Target, a heavy-metal-associated domain-containing protein from Bizionia myxarmorum (possibly a single domain of it): MRLTNSLNFNHYIMIDTYTISGMTCSGCKKSVEEALLKLEAIDAVNINLETAEAKITMNKKVEMAILQDALSGSYTISKKEKSHIFKRFKI

Starting antibody Fv: VH: EVKLVESGGGLVQPGGSLSLSCAASGFTFSDYTMTWVRQPPGKALEWLALIRRKKKKETTEYSASVKGRFTISRDNSQSILYLQMNALRAEDSATYYCTRLDNGIDALDYWGQGTTLTVSS VL: DIQMTQSPASLSVSVGETVTITCRATKNVYKMLAWYQQKQGRSPQLLVYAADNLADGVPSRFSGSGSGTQFSLRINSLQSEDFGNYYCQHLYGPPYTFGGGTKLEIK

Co-folded model of the target and the binder:
């Protein structure tokens, strides 16, 4: 088995959730998906319009500035903050 | 080892057509975005087109200089990259290189030896 | 489309000298910039990726630097095998345009 000359390309998959404001319709959803998918590092984009959330599957880390630049000026992307949640398990 | 071998170059009249192919070996072809780059004699490299890896649905992109005239395609079962060139012009005369885009490093990491197209009247 | 302006277009130097080749992008490409070496009659070969990482097998006398819109390739202690053409290319997004090239000649 031979690795590339430059890097040991591992098949890492990173999935992060982002908030993208400014999406108001299915056409906006498609435009955002297409714009992000032009980035070679992005394998998939799954958008929930009701929550304005985008689950982005990446094969390497993509900086927030690069994600923002890929979108038109009508859209703003930010990383979803974790919330502190007490979980209770029921039997 | 990674190998890329182009073929199909030759002499064509203006307005003619030609198809190039690139046989790939030594890597999982369907996992990589593949690219055509050309170089006219004594001139700079020119990026022409890409076809994305299977996971990205094999979508294509073209430079403005060839869009509408050239078509990039791939056969993942045979590990072959293609470039169909139509409506050829004198300025299309060049050596054509098959290259692999490595998305881990964002660079063209392997290049074929090239195949030469001459368009003359 | 993003254009890459490379300078100088040619350079005549002696073995042992240090040279710097520059590349300017018309738009921020971050560190998504590669350098290639093409010796006469040969295919291009990757030298530097992501602006400042040497490809495997590239001698340490080569170094890349820069980010955003301005980038440099430096060759310390030039060797006879270093003569040829050098190209930059951005990998920010298609079209992935190349610089115009720099021909490095022996004086």
């Amino acid at each position: 088995m031979r690795l590339t000359n430059s890097l040991n390309f591992n098949h890492y998959i990173m999935i992060d959730t982002y908030t993208i404001s400014g999406m108001t319709c299915s056409g906006c959803k498609k435009s955002v998906e297409e714009a992000l998918l032009k980035l070679e590092a992005i394998d998939a984009v799954n958008i929930n319009l009701e929550t304005a959330e985008a689950k982005i599957t990446m094969n390497k880390k993509v900086e927030m500035a690069i994600l923002q630049d890929a979108l038109s000026g009508s859209y703003t992307i930010s990383k979803k903050e974790k919330s502190h949640i007490f979980k209770r398990f029921k039997i | 080892e990674v190998k890329l071998v182009e073929s199909g170059g030759g002499l064509v009249q203006p307005g003619g057509s030609l198809s190039l192919s690139c046989a790939a070996s030594g890597f999982t072809f369907s996992d990589y975005t593949m690219t055509w780059v050309r170089q006219p004699p004594g001139k700079a490299l020119e990026w022409l087109a890409l076809i994305r890896r299977k996971k990205k649905k094999e979508t294509t992109e073209y430079s403005a200089s060839v869009k509408g005239r050239f078509t990039i395609s791939r056969d993942n079962s045979q590990s072959i990259l293609y470039l169909q060139m139509n409506a050829l012009r004198a300025e299309d005369s060049a050596t054509y290189y098959c290259t692999r885009l490595d998305n881990g490093i964002d660079a063209l990491d392997y290049w074929g030896q090239g195949t030469t197209l001459t368009v003359s009247s | 489309d993003i254009q890459m302006t490379q300078s100088p277009a040619s350079l005549s130097v002696s073995v042992g000298e240090t040279v710097t080749i520059t590349c300017r992008a018309t738009k921020n490409v971050y560190k998504m910039l590669a350098w290639y070496q093409q010796k006469q009659g040969r295919s291009p070969q990757l030298l530097v990726y992501a602006a400042d990482n040497l490809a495997d097998g590239v001698p340490s006398r080569f170094s890349g630097s820069g980010s955003g819109t301005q980038f440099s390739l430096r060759i310390n202690s030039l060797q006879s095998e270093d003569f040829g053409n050098y190209y930059c290319q951005h990998l920010y997004g298609p079209p992935y345009t190349f610089g115009g090239g720099t021909k490095l000649e022996i004086k």

The site comprised helical residues Leu37, Lys38, Ala65, Ile66, Asp69 and Ala70, strand residue Asp43, and loop residues including Leu39 to Ile42, Asn59 and Lys60. Binder residues are marked HC (heavy chain) or LC (light chain) and numbered sequentially along each chain; unmarked residues belong to the target. All structures and effects on binding came from computation rather than experiment.

In the starting design, the initial baseline, Glu40 was surrounded by HC Thr33, Arg53, Leu101 and Asn103. HC Arg53 formed salt bridges with Glu40 and Asp43, and HC Asp106 formed one with Lys60. HC Lys56 hydrogen-bonded to the backbone of Leu37, Leu39 and Ile42, while LC Tyr30 lay against Ala65, Ile66 and Asp69.

The first round, HC G104L in CDR-H3, was predicted to be harmless. Glycine had only grazed Phe9 and Lys60, whereas leucine rested against His11 and made a backbone hydrogen bond to Lys60. These contacts brought no clear advantage, and the baseline stayed.

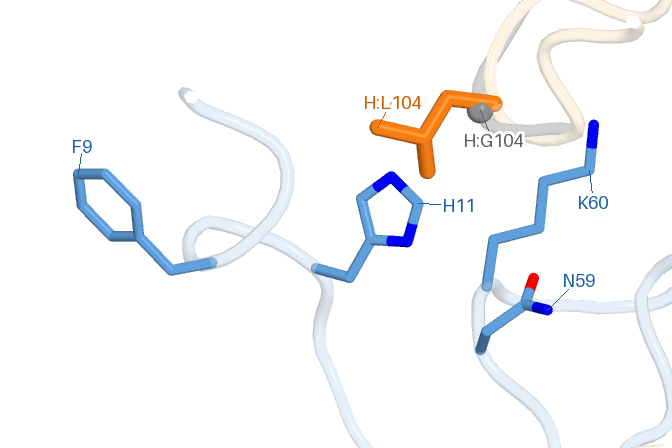
HC G104L near Phe9, His11, Asn59 and Lys60, with the old side chain gray, the new one orange and target residues blue. These views use one predicted model apiece and draw its polar contacts as dashes; some don't hold up in repeat predictions, and the text doesn't count them.

The pair HC G104D/LC Y30L was predicted to be harmful. The aspartate scarcely reached Lys60. In CDR-L1, leucine kept only the tyrosine's packing on Ile66, giving up both packing and hydrogen bonds with Ala65 and Asp69. The binder shifted, bringing HC Arg52 onto Lys38 and letting HC Asn103 hydrogen-bond to Asn59. This round alone could not apportion the loss.

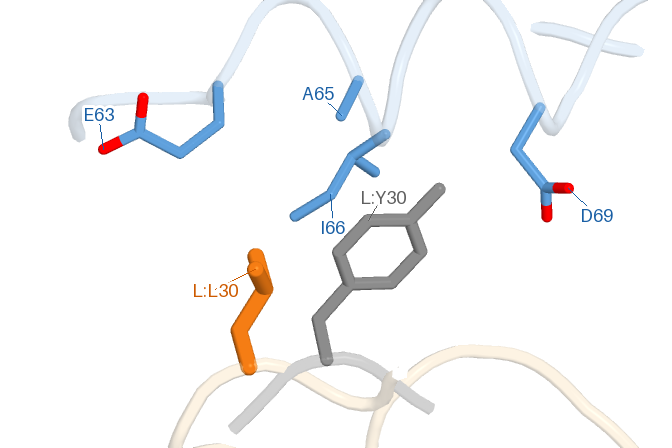
LC Y30L with Glu63, Ala65, Ile66 and Asp69.

With LC Y30L alone, binding was also predicted to be weaker. Leucine again touched only Ile66, and the shifted binder gained the HC Arg52 contacts with Lys38 but lost the hydrogen bond from HC Arg53 to the Glu40 backbone. A branched aliphatic side chain apparently could not cover the helix as the ring had.

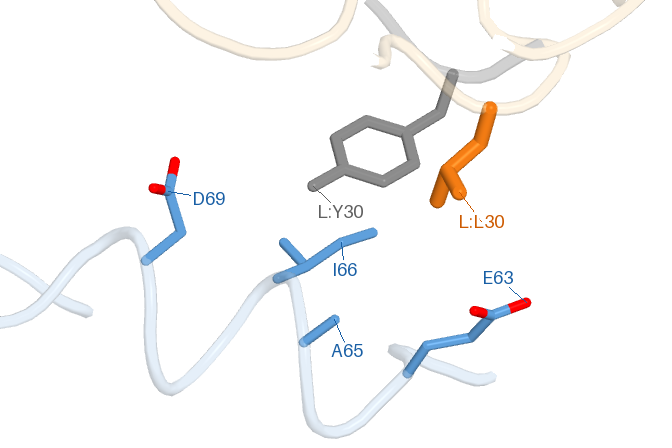
LC Y30L beside Glu63, Ala65, Ile66 and Asp69.

HC N103R, in CDR-H3, left predicted binding essentially unchanged. Arginine preserved the asparagine's packing on Glu40 and backbone hydrogen bond to Lys60, and extended to Phe9 and Asn59. It formed no salt bridge, however, and was not retained.

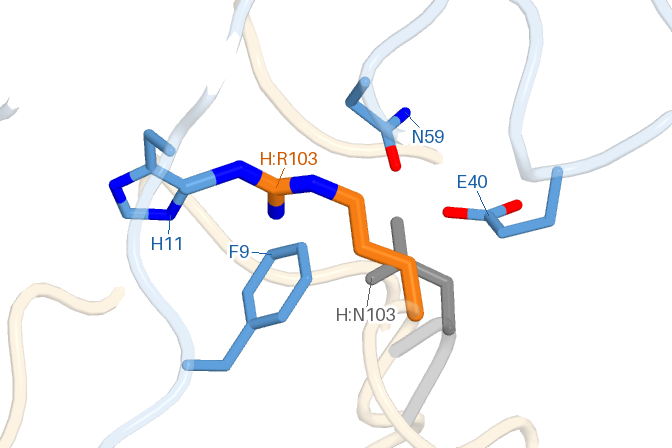
HC N103R among Phe9, His11, Glu40 and Asn59.

The LC Y30S variant was predicted to bind more weakly. Serine only brushed Ile66, and the binder again moved and lost the HC Arg53 bond to the Glu40 backbone. New contacts from LC Tyr92 to Asp69 and from HC Arg52 to Lys38 did not compensate. A hydroxyl without the ring thus seemed insufficient.

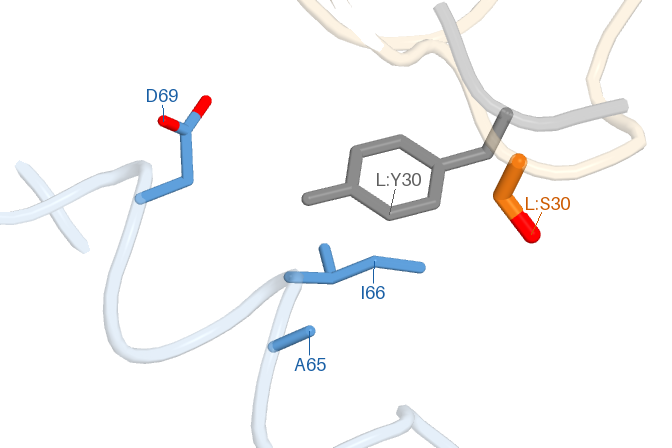
LC Y30S with Ala65, Ile66 and Asp69.

HC N103S was predicted to be helpful. Serine maintained the Glu40 packing and the backbone bond to Lys60, while adding hydrogen bonds to Asn10 and Asn59. Its short reach probably placed the hydroxyl where these amides could use it. This design became the baseline.

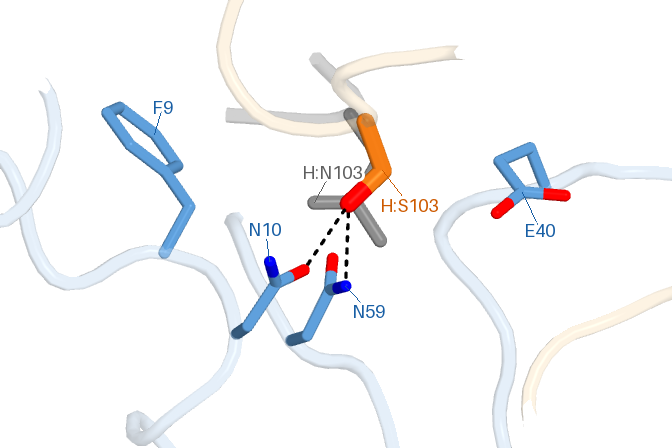
HC N103S among Phe9, Asn10, Glu40 and Asn59.

Weaker binding was predicted for HC D106S, further along CDR-H3. The salt bridge with Lys60 gave way to a neutral hydrogen bond, suggesting that the lysine was better served by an opposite charge than by polarity alone.

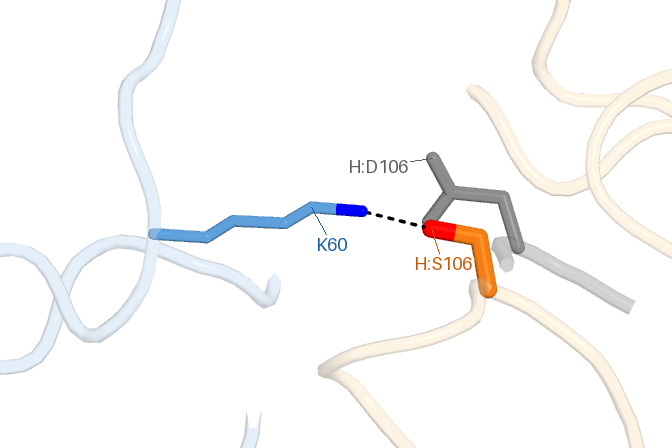
HC D106S and Lys60.

HC D106N was likewise predicted to be harmful. Asparagine, similar in shape to aspartate but uncharged, made only glancing contact with Glu40 and Lys60. HC Ser103 also lost its bonds to Asn10 and Lys60, although LC Met32 gained packing on Ile66. The salt bridge may therefore have helped position the loop as well.

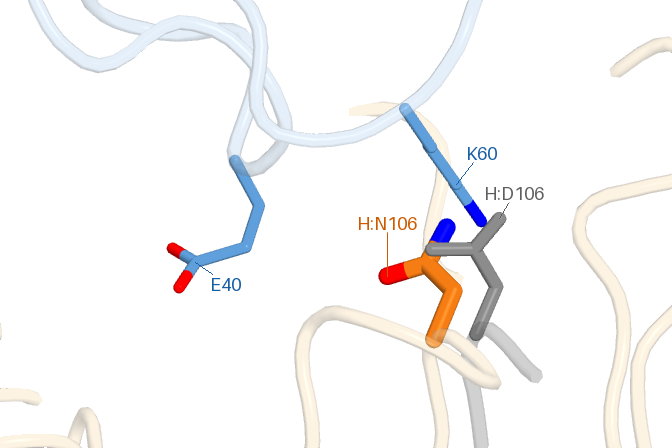
HC D106N with Glu40 and Lys60.

In CDR-H2, HC K55H was predicted to weaken binding. Lysine had been only loosely associated with Asn10, Ile13 and Asp43, whereas histidine packed on Asp43. The contacts did not explain the loss, though removing a positive charge near that carboxylate may have contributed.

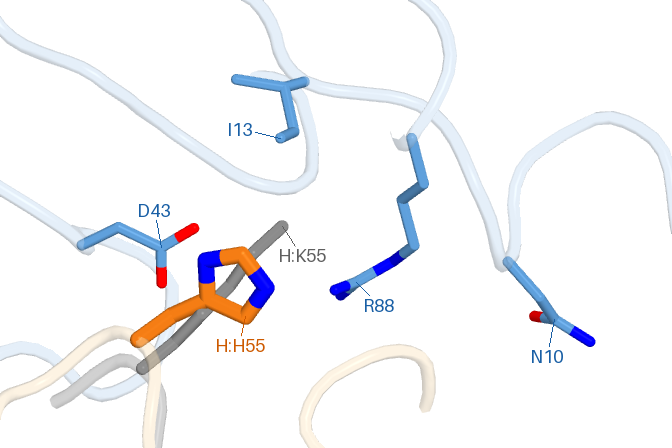
HC K55H near Asn10, Ile13, Asp43 and Arg88.

HC R53S, in the same loop, was predicted to be harmful. Serine made no stable contact, forfeiting both salt bridges and the bond to the Glu40 backbone. As the binder shifted, HC Arg52 paired with Glu40 and HC Lys55 with Asp43, but HC Lys56 lost packing on Ile42 and HC Ser103 lost its bond to Asn10. One arginine spanning both acids appeared preferable to this rearrangement.

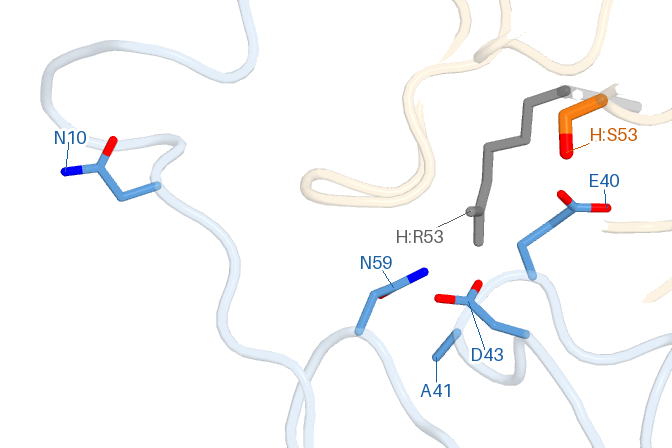
HC R53S with Asn10, Glu40, Ala41, Asp43 and Asn59.

The HC S103W design was predicted to bind much more weakly. Tryptophan lay against Glu40 and Asn59 but lost all the serine's hydrogen bonds, including the backbone bond to Lys60, and HC Lys56 no longer packed on Ile42. Since the long but flexible arginine had been tolerated, the rigid bulk of the indole was the likelier problem than length.

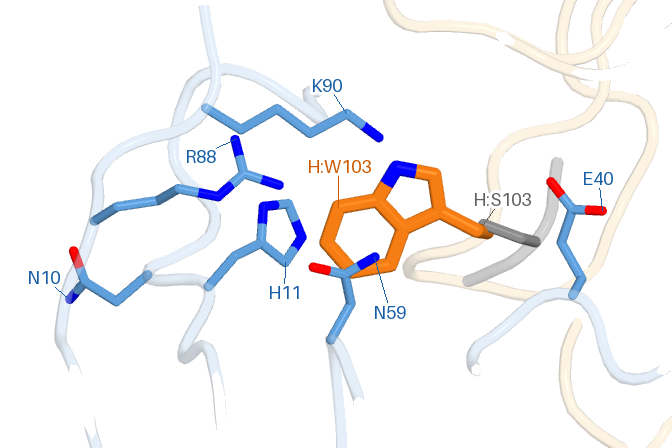
HC S103W among Asn10, His11, Glu40, Asn59, Arg88 and Lys90.

LC G93L, in CDR-L3, was predicted to tighten binding. Glycine had made no lasting contact, whereas leucine settled against Lys38 and Leu39, plausibly burying nonpolar surface that had gone unused. The neighbouring LC Tyr92 gained packing on Leu39 and a hydrogen bond to Asp69, while LC Tyr30 lost its own bond to that aspartate. The substitution joined HC N103S in the baseline.

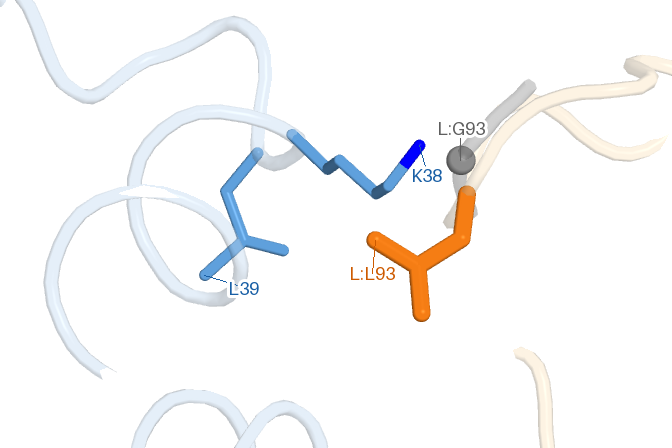
LC G93L with Lys38 and Leu39.

HC D31Q, in CDR-H1, was predicted to be harmless. Aspartate had only skimmed His11, and glutamine had no consistent partner, as might be expected at the edge of an interface. LC Met32 picked up packing on Ile66, but the baseline was unchanged.

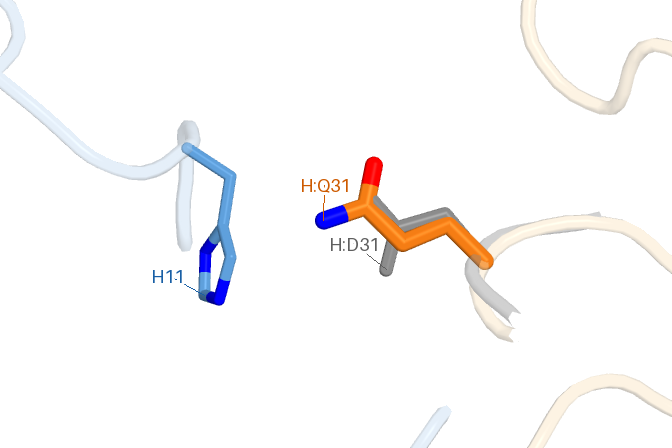
HC D31Q and His11.

Little change in binding was predicted for HC K54Q/L101F. Neither lysine nor glutamine at the CDR-H2 position engaged the target, and in CDR-H3 phenylalanine packed on Glu40 as leucine had. With the contacts effectively the same, neither substitution was carried forward.

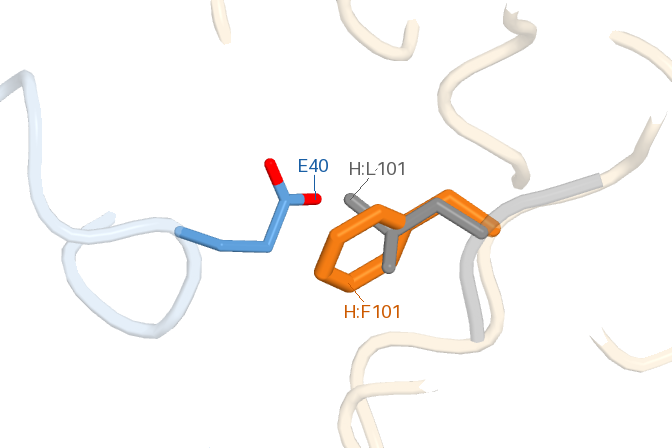
HC L101F and Glu40.

HC R52L/D106Y was predicted to be very harmful. HC Arg52 had lightly touched Leu37, Lys38 and Glu40, and its replacement remained marginal. Tyrosine packed on Lys60 in place of the salt bridge, and HC Ser103 lost its backbone bond to that lysine. This agreed with the earlier losses of HC Asp106, but the size of the effect could not be assigned to either substitution.

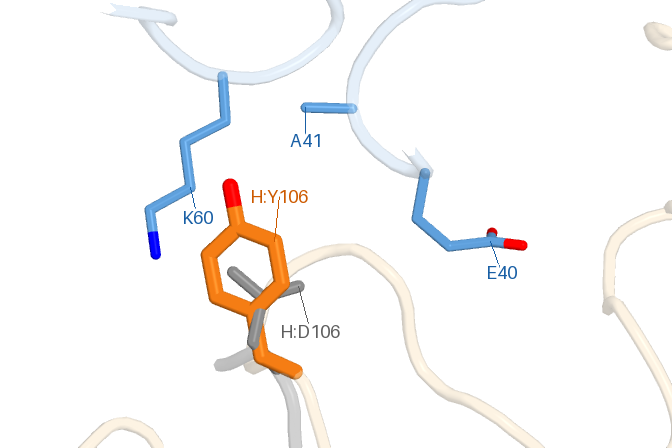
HC D106Y with Glu40, Ala41 and Lys60.

The combination HC G104L/LC Y30F was predicted to bind more tightly. Leucine kept the backbone bond to Lys60 that glycine made in this baseline and added packing on Asn59. Phenylalanine gave up the tyrosine's hydrogen bond to the Ala65 backbone but packed across Ala65, Ile66 and Asp69, where tyrosine had by then covered only the first two. Both substitutions entered the baseline.

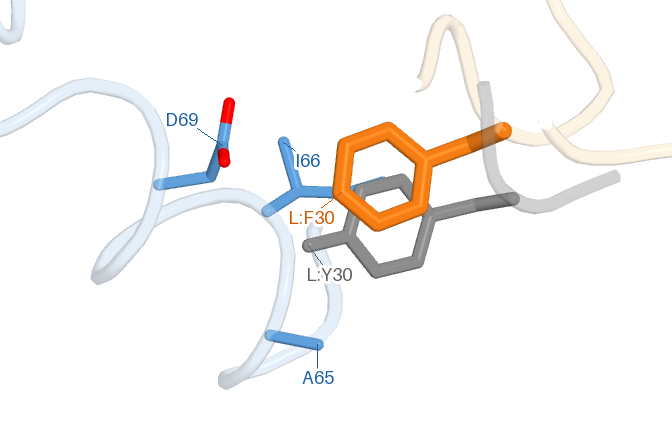
LC Y30F with Ala65, Ile66 and Asp69.

The reversion HC L104G was predicted to be harmless. Packing on Asn59 disappeared, while the backbone bond to Lys60 survived. This pointed to LC Y30F as the main source of the preceding gain, perhaps because the hydroxyl was dispensable once LC Tyr92 bonded to Asp69. As reverting offered no clear benefit, the baseline kept HC Leu104.

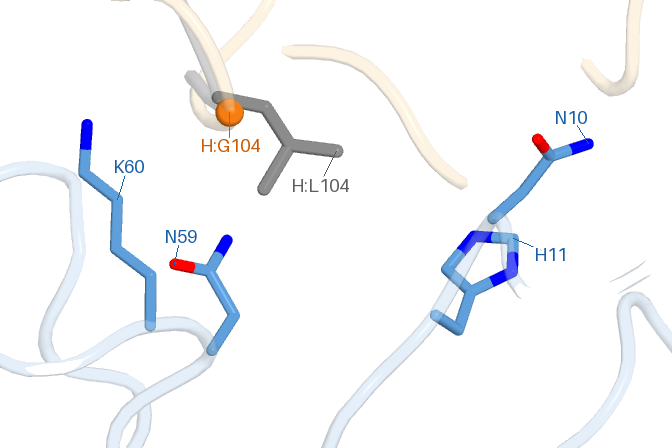
HC L104G near Asn10, His11, Asn59 and Lys60.

The best design overall carried HC N103S/G104L and LC Y30F/G93L, and was predicted to bind much more tightly than the start: VH: EVKLVESGGGLVQPGGSLSLSCAASGFTFSDYTMTWVRQPPGKALEWLALIRRKKKKETTEYSASVKGRFTISRDNSQSILYLQMNALRAEDSATYYCTRLDSLIDALDYWGQGTTLTVSS VL: DIQMTQSPASLSVSVGETVTITCRATKNVFKMLAWYQQKQGRSPQLLVYAADNLADGVPSRFSGSGSGTQFSLRINSLQSEDFGNYYCQHLYLPPYTFGGGTKLEIK

Its confidently modelled interface also included salt bridges from HC Glu61, in the framework, to Lys38 and from LC Lys27 to Asp69, together with a hydrogen bond from LC Tyr92 to the Ala70 backbone.

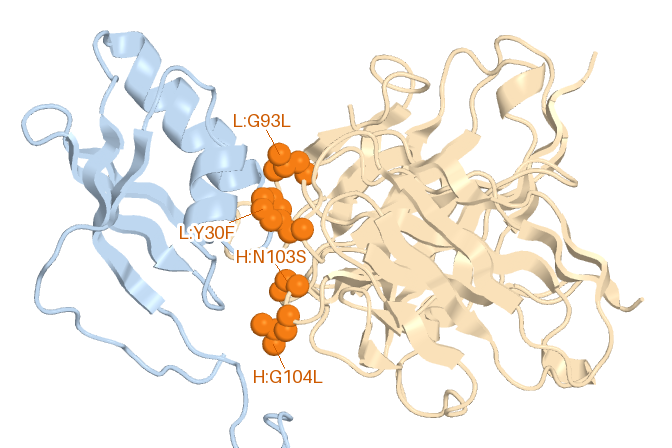
The final complex, with the target pale blue, the binder pale orange and side chains that differ from the start as orange spheres.

Taken together, the predictions favored a binder that matched charges along the target's loops and strand and covered its helices with nonpolar surface. Charge pairing called for arginine at HC 53, facing Glu40 and Asp43, and aspartate at HC 106, facing Lys60, with lysine preferred to histidine at HC 55. Serine was the best residue tried at HC 103, beside Asn59. The Ala65, Ile66 and Asp69 surface favored an aromatic ring at LC 30, with phenylalanine ahead in the final context, and Lys38 and Leu39 favored leucine over glycine at LC 93. HC Thr33 and Lys56 supplied hydrogen bonds in both the starting and final designs but were never varied, while HC 31, 54, 101 and 104 tolerated the changes seen in the neutral rounds. The predictions argued against removing either of the key charges, replacing the LC 30 ring with leucine or serine, and placing a large, rigid side chain at HC 103.